# Mutating a minibinder against a DUF2913 protein

The binder covers a mostly helical surface of a DUF2913 domain-containing protein from Vibrionales, where hydrophobic side chains lie among polar and charged ones.

Target sequence: MSNFKYERLLSITIDNALLHLWITVASSGCYVPRGVRNQILVRWFKPKIKQAKYKLIKKELKSIFLAGKASGSLLEERLCELRELSQSYRGRLNDMHKLHYLLEHLREEHGIRADLSEGIVEYQPNTLYVSQKKLEQCFSDDKRQLKPILAMLSEINMDSFVQIVQSFGFHKVEGRNNTPHGVPFAYLHSID

Starting 64-residue binder: MEREELIELLKAVLSMSPEELVDALREFASRPPEDSAEILLEFADAFENNPEKFKKVIREFLGQ

A model of the two together, with the target as the first chain:
């Protein structure tokens, strides 16, 4: 469904491949010609094609592997181009995109639903409640976050929520469990 | 491990002593299954042999 999970896995895999190459070349202590650099990359990619953790990018790994076997291939240059494109794309995400991807991550990886409706009748377990009206007031016309986003946590452990959101990398969480009579809440701050 | 966390770890490694950075890389690699565990262990092994050579690799990767 979401391309974000796919793009994150592909991006980190490309970074790791390039780092592997550059560590290997530095360890050799001598000039390493392009053909050997290609072989280093191909050997690194080949076993990953069948690993379950790379399932989302299997087609890309096969394409990279096959391209790298060609004589005179420019595999390293291609990977550097893909890395630059990924970095440029990430630098262009607006704050609304970042929130959308966070909410998707919470749902897909942690089973935490987001409810944006007004007039909460009954709090559901594992649900993050954000007033859609107040949420709209947090963003500028050009989709920059201007104010912290208030979220109420229904049967969600606060410490776990903080760790998950901050590890995702787009927001900082401010807040603690409230008094015994209130639903816990947190403010989501944009990370510059 | 998320890409942003990898980048921040590599930045931090550049300022650590040789003893600290190897331990940090191995500690991060031992955390829950991460896409980068393999590469962090490769760096740790490389740094034990020649810390300054492989800090150069990190600086080039970060564009510094």
């Amino acid at each position: 469904m979401s391309n974000f999970k796919y793009e994150r896995l592909l991006s980190i895999t490309i970074d790791n491949a390039l780092l592997h190459l550059w560590i290997t070349v530095a360890s050799s202590g001598c000039y390493v010609p392009r053909g050997v650099r290609n072989q280093i990359l191909v050997r690194w990619f080949k076993p990953k094609i069948k690993q379950a953790k790379y399932k989302l990018i299997k087609k890309e790994l096969k394409s990279i592997f096959l391209a790298g076997k060609a004589s005179g291939s420019l595999l390293e240059e291609r990977l550097c181009e893909l890395r630059e494109l990924s970095q440029s794309y990430r630098g262009r995400l607006n704050d609304m995109h970042k929130l959308h991807y966070l909410l998707e991550h919470l749902r897909e990886e942690h089973g935490i639903r987001a409810d944006l409706s007004e007039g909460i009748v009954e709090y559901q377990p594992n649900t993050l409640y954000v007033s859609q009206k107040k949420l709209e007031q947090c963003f500028s016309d050009d989709k920059r976050q201007l104010k912290p986003i208030l979220a109420m946590l229904s049967e969600i452990n606060m410490d776990s929520f903080v760790q998950i959101v901050q590890s995702f990398g787009f927001h900082k969480v401010e807040g603690r469990n409230n008094t015994p009579h209130g639903v816990p809440f947190a403010y989501l701050h944009s990370i510059d | 491990m998320e890409r942003e966390e990898l980048i921040e770890l590599l930045k931090a490694v550049l300022s650590m002593s040789p003893e600290e950075l190897v331990d940090a890389l191995r500690e991060f690699a031992s955390r829950p299954p991460e896409d980068s565990a393999e590469i962090l262990l490769e760096f740790a092994d490389a740094f034990e042999n020649n810390p300054e050579k492989f800090k150069k690799v990190i600086r080039e990767f970060l564009g510094q």

All structures and binding effects here are computed, not measured. Each step mutates the parent sequence, meaning the best binder so far.

1. E2D, I39Q, V57D and F61Y alter a salt bridge to target R8 and packing around target L19, W22 and I23. What is the expected affinity change? A large decrease. No reliable binding mode emerges, plausibly because Q39 and D57 bring polar groups to hydrophobic surface.

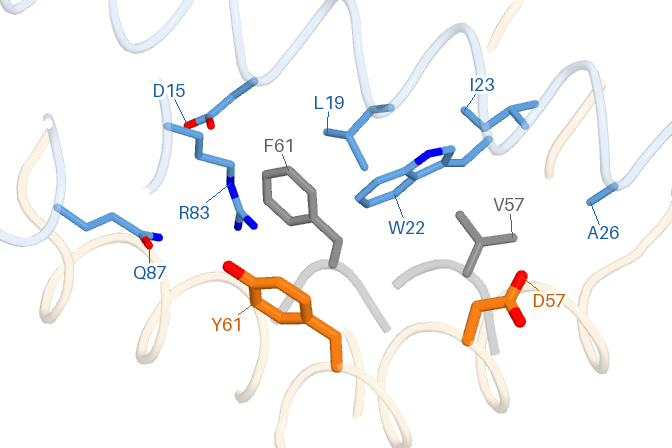
F61Y and V57D are overlaid on the earlier pose near target L19, W22 and R83, with old side chains gray, new ones orange and target residues blue. Dashes in these pictures mark polar contacts in a single prediction; only those that persist from model to model count as bonds in the text.

2. E60K reverses a helix 4 charge that has no lasting target contact. Would ordering it give a better binder? Yes, a better predicted binder, and it becomes the parent sequence. K60 lies against target W22, whose aromatic ring may favor a positive neighbor.

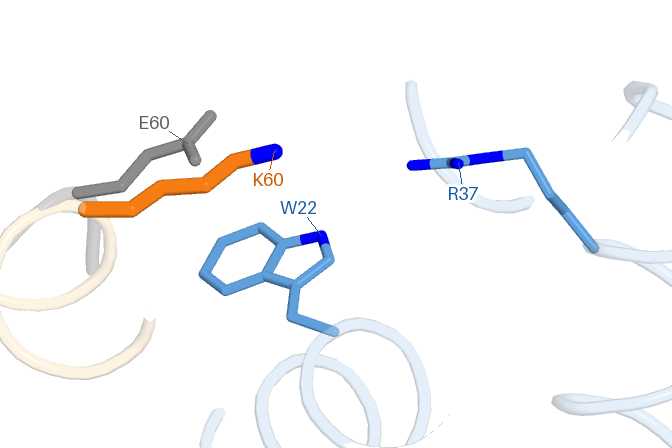
E60K is shown with target W22 and R37.

3. S36G, E38L, K53M and F61S change residues that, respectively, graze target I12 and N16, pair with K48, hydrogen-bond to A26, and nestle among D15, L19, W22 and R83. Is this variant worth pursuing? No, predicted binding is far worse. Its placement is uncertain; losing the F61 ring is a likely contributor.

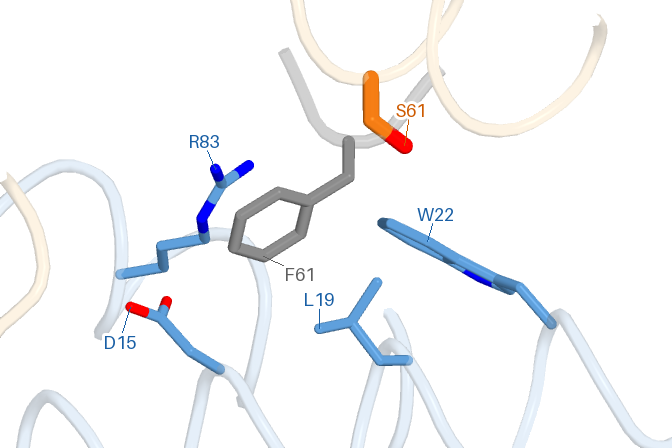
F61S is overlaid on the earlier pose beside target D15, L19, W22 and R83.

4. E4S, D35A, E38L and F54L affect salt bridges to target R90 and K48, a backbone hydrogen bond to target N16, and packing against target I23, A26 and S27. Would this variant be preferred? No, the parent sequence is predicted to bind better. A35 keeps the backbone bond, but L38 and L54 disengage, which may explain the decline.

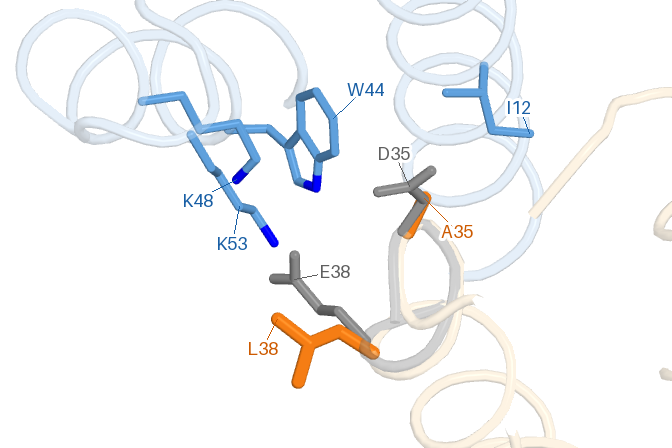
D35A and E38L are shown with target I12, W44, K48 and K53.

5. M1S and S36N change residues that brush target I12, while F54H replaces the helix 4 ring against target I23, A26 and S27. In which direction does predicted binding move? Upward, and all three carry forward. S1 and N36 make only glancing contacts. H54 still meets target I23 and hydrogen-bonds to S27, suggesting that a polar ring suits this spot, although its effect is not isolated.

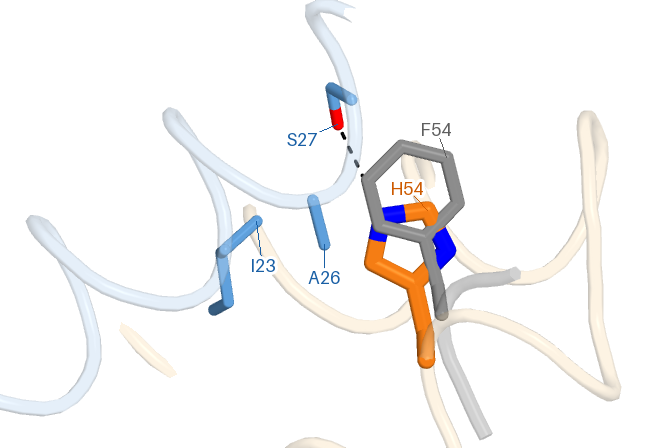
F54H is shown with target I23, A26 and S27.

6. R3H, E38Q, E42Y and K53L alter salt bridges to target D15 and K48, a hydrogen bond to target H20, and light contact with target A26. Is binding preserved, improved or reduced? Greatly reduced, in the prediction. No dependable pose results, perhaps because several polar contacts are disturbed together.

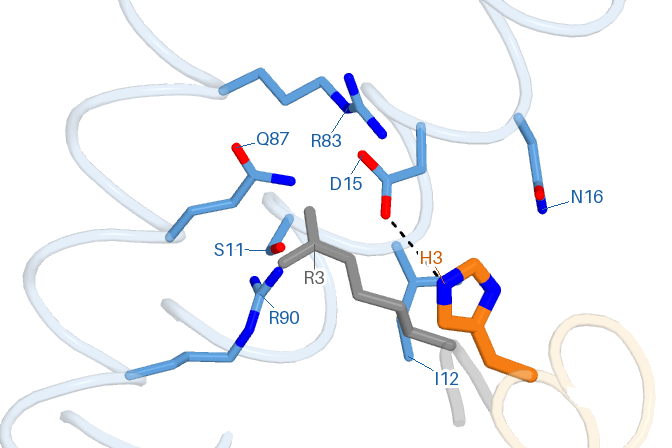
R3H is overlaid on the earlier pose near target D15, R83 and Q87.

7. L21A, L40V and K56E change residues without stable target contacts, while F43L replaces a helix 3 ring against target L19 and I23. What is the expected affinity change? An increase, and all four join the parent sequence. L43 retains target I23 and binder H54 gains target A26 and S27, though the salt bridge to target K48 disappears. Smaller side chains may let the helices settle differently.

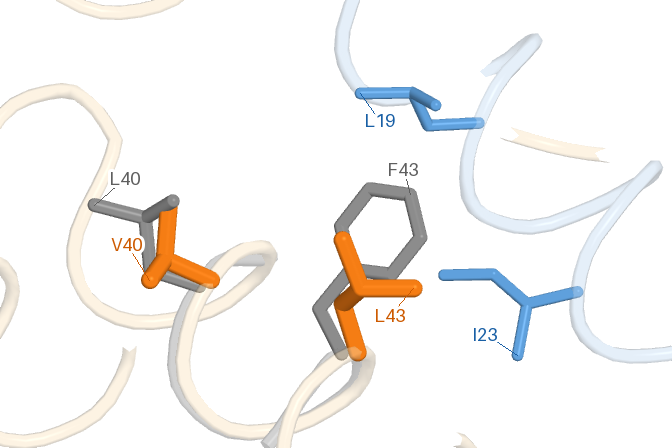
F43L and L40V are shown with target L19 and I23.

8. H54F, V57K and F61Y change helix 4 where it hydrogen-bonds to target S27 and covers target L19, W22 and I23. Would ordering this variant give a better binder? No, a worse one is predicted. F54 cannot make that hydrogen bond, K57 brings charge to target W22 and A26, and Y61 retains only target W22. Any of these could contribute.

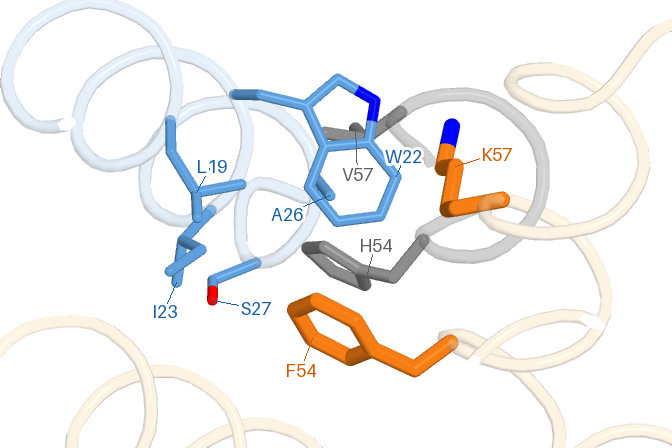
H54F and V57K are shown with target W22, I23, A26 and S27.

9. V57W enlarges the valine resting on target W22 and I23. Is it worth pursuing? No, modelled binding is worse. W57 also reaches target L19 and A26, but binder K60 loses target W22, so the bulky ring may crowd its neighbors.

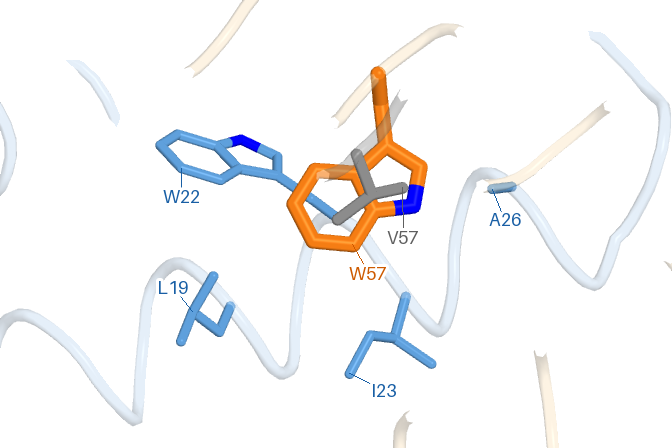
V57W is shown with target L19, W22, I23 and A26.

10. R3K replaces the helix 1 arginine that pairs with target D15 and touches target Q87. Would it be preferred over the parent sequence? No, predicted binding is about equal, so R3 stays. K3 keeps the salt bridge, suggesting that charge matters more than exact shape here.

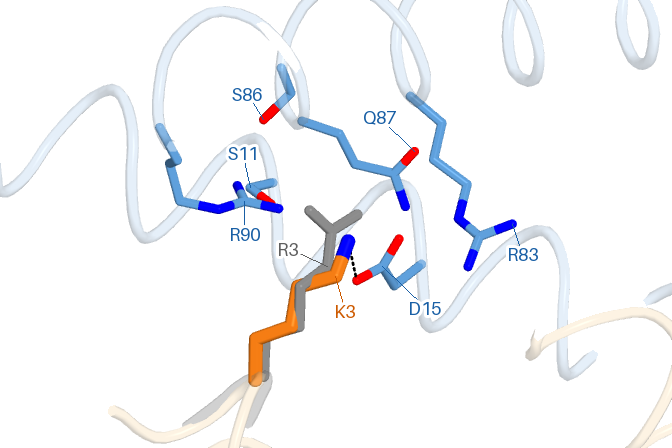
R3K is shown with target D15, R83 and Q87.

11. A46L enlarges a helix 3 alanine that skims target I23 and S27. In which direction does predicted binding move? Downward. L46 presses against target I23, A26 and S27, while binder E42 and H54 lose target I23. The leucine seems to displace useful packing.

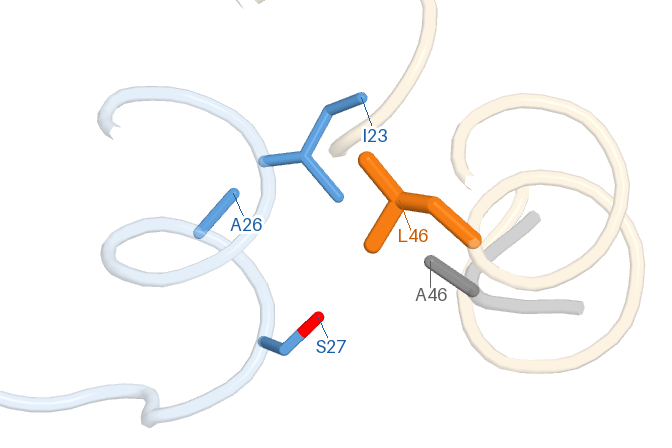
A46L is shown with target I23, A26 and S27.

12. N36S, L43F, H54F and K60E restore starting residues at positions that brush target N16 and contact target I23, S27 and W22. Is binding preserved, improved or reduced? Computed binding is sharply reduced. S36 hydrogen-bonds to target N16, but that apparently cannot offset losing the bond to target S27 and loosening contact with target W22.

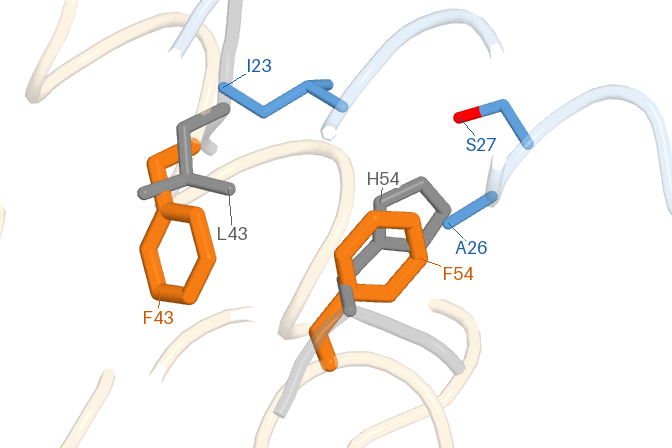
H54F and L43F are shown with target I23, A26 and S27.

13. E2A, K60E and F61Y change the salt-bridge partner of target R8 and residues lying against target W22. What is the expected affinity change? A decrease. Y61 keeps its packing and hydrogen-bonds to target D15, and E60 still touches target W22. The lost salt bridge or reversed charge may be responsible, though tyrosine could also carry a cost.

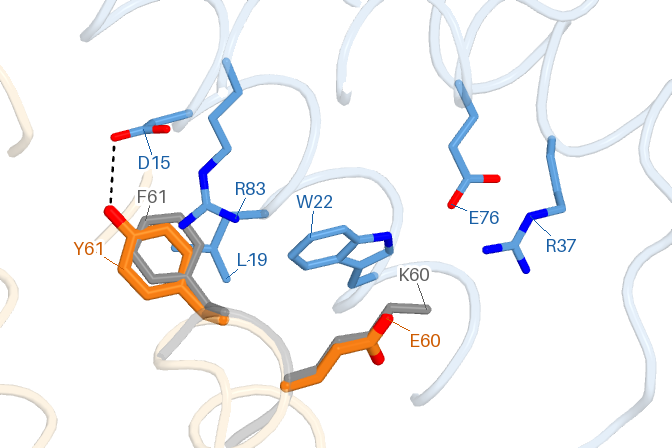
F61Y and K60E are shown with target D15, W22, R37 and R83.

14. R3I, E5D, L43W and V57I alter the salt bridge to target D15, faint contact with target S167, and packing around target W22 and I23. Would ordering this variant give a better binder? No, a far worse one is expected. W43 and I57 still pack, but I3 cannot pair with target D15, a plausible source of the loss.

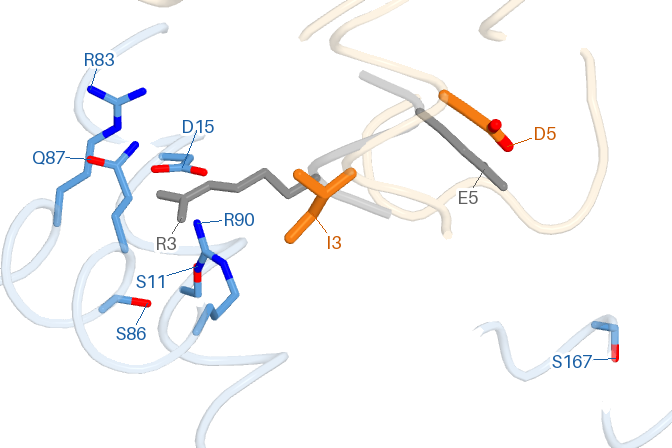
R3I and E5D are shown with target D15, R90 and S167.

15. E4D and N36Q change residues with marginal contacts, while E42D and L43A shorten helix 3 side chains covering target H20 and I23. Is this variant worth pursuing? No, it is predicted to bind far worse. D42 and A43 scarcely reach the target, and the bonds to target H20 and R8 vanish, so lost reach probably contributes.

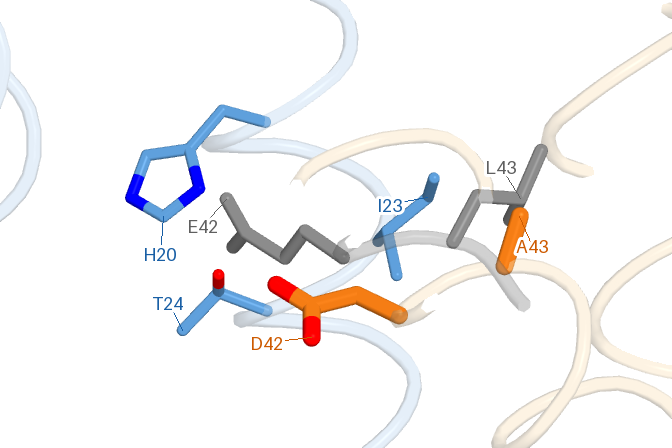
E42D and L43A are shown with target H20, I23 and T24.

16. E2W, D35E and K53F replace the partner of target R8, a loop residue against target I12 and N16, and a lysine on target A26. Would this variant be preferred? No, the parent sequence has better predicted binding. F53 keeps target A26, but W2 disengages and E35 only grazes the target's K53. Those lost contacts may explain the result.

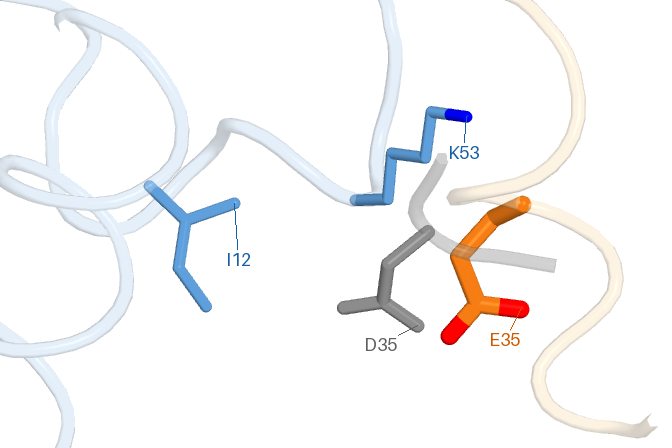
D35E is shown with target I12 and K53.

The best design comes from step 7 and is predicted to bind far better than the start. It carries M1S, L21A, S36N, L40V, F43L, F54H, K56E and E60K.

Final sequence: SEREELIELLKAVLSMSPEEAVDALREFASRPPEDNAEIVLELADAFENNPEKHKEVIRKFLGQ

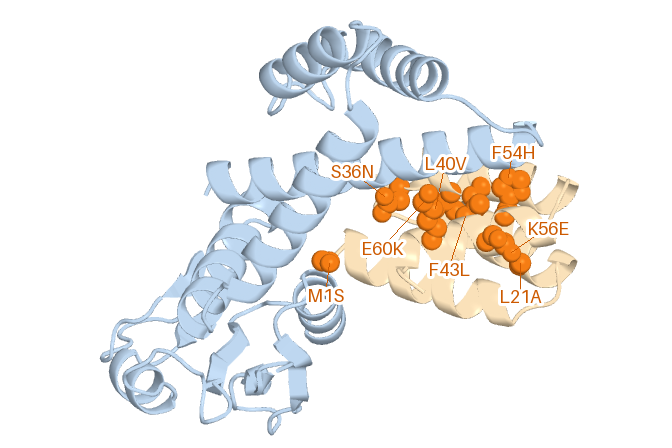
The final complex shows the target in pale blue, the binder in pale orange, and side chains that differ from the start as orange spheres.

For this target, the predictions favor hydrophobic binder residues I39, L43, V57 and F61 over target L19, W22 and I23. Around that patch, they favor glutamate at binder position 2 for target R8, arginine or lysine at 3 for target D15, a backbone hydrogen bond from 35 to target N16, glutamate at 42 for target H20, histidine at 54 for target S27, and lysine at 60 for target W22. Among the gains, only E60K is isolated; most other preferences are inferred from grouped mutations. The predictions disfavor extra bulk at binder positions 46 and 57, even when it adds contacts, and combinations that put polar residues on the hydrophobic patch or remove the salt bridges to target R8 and D15.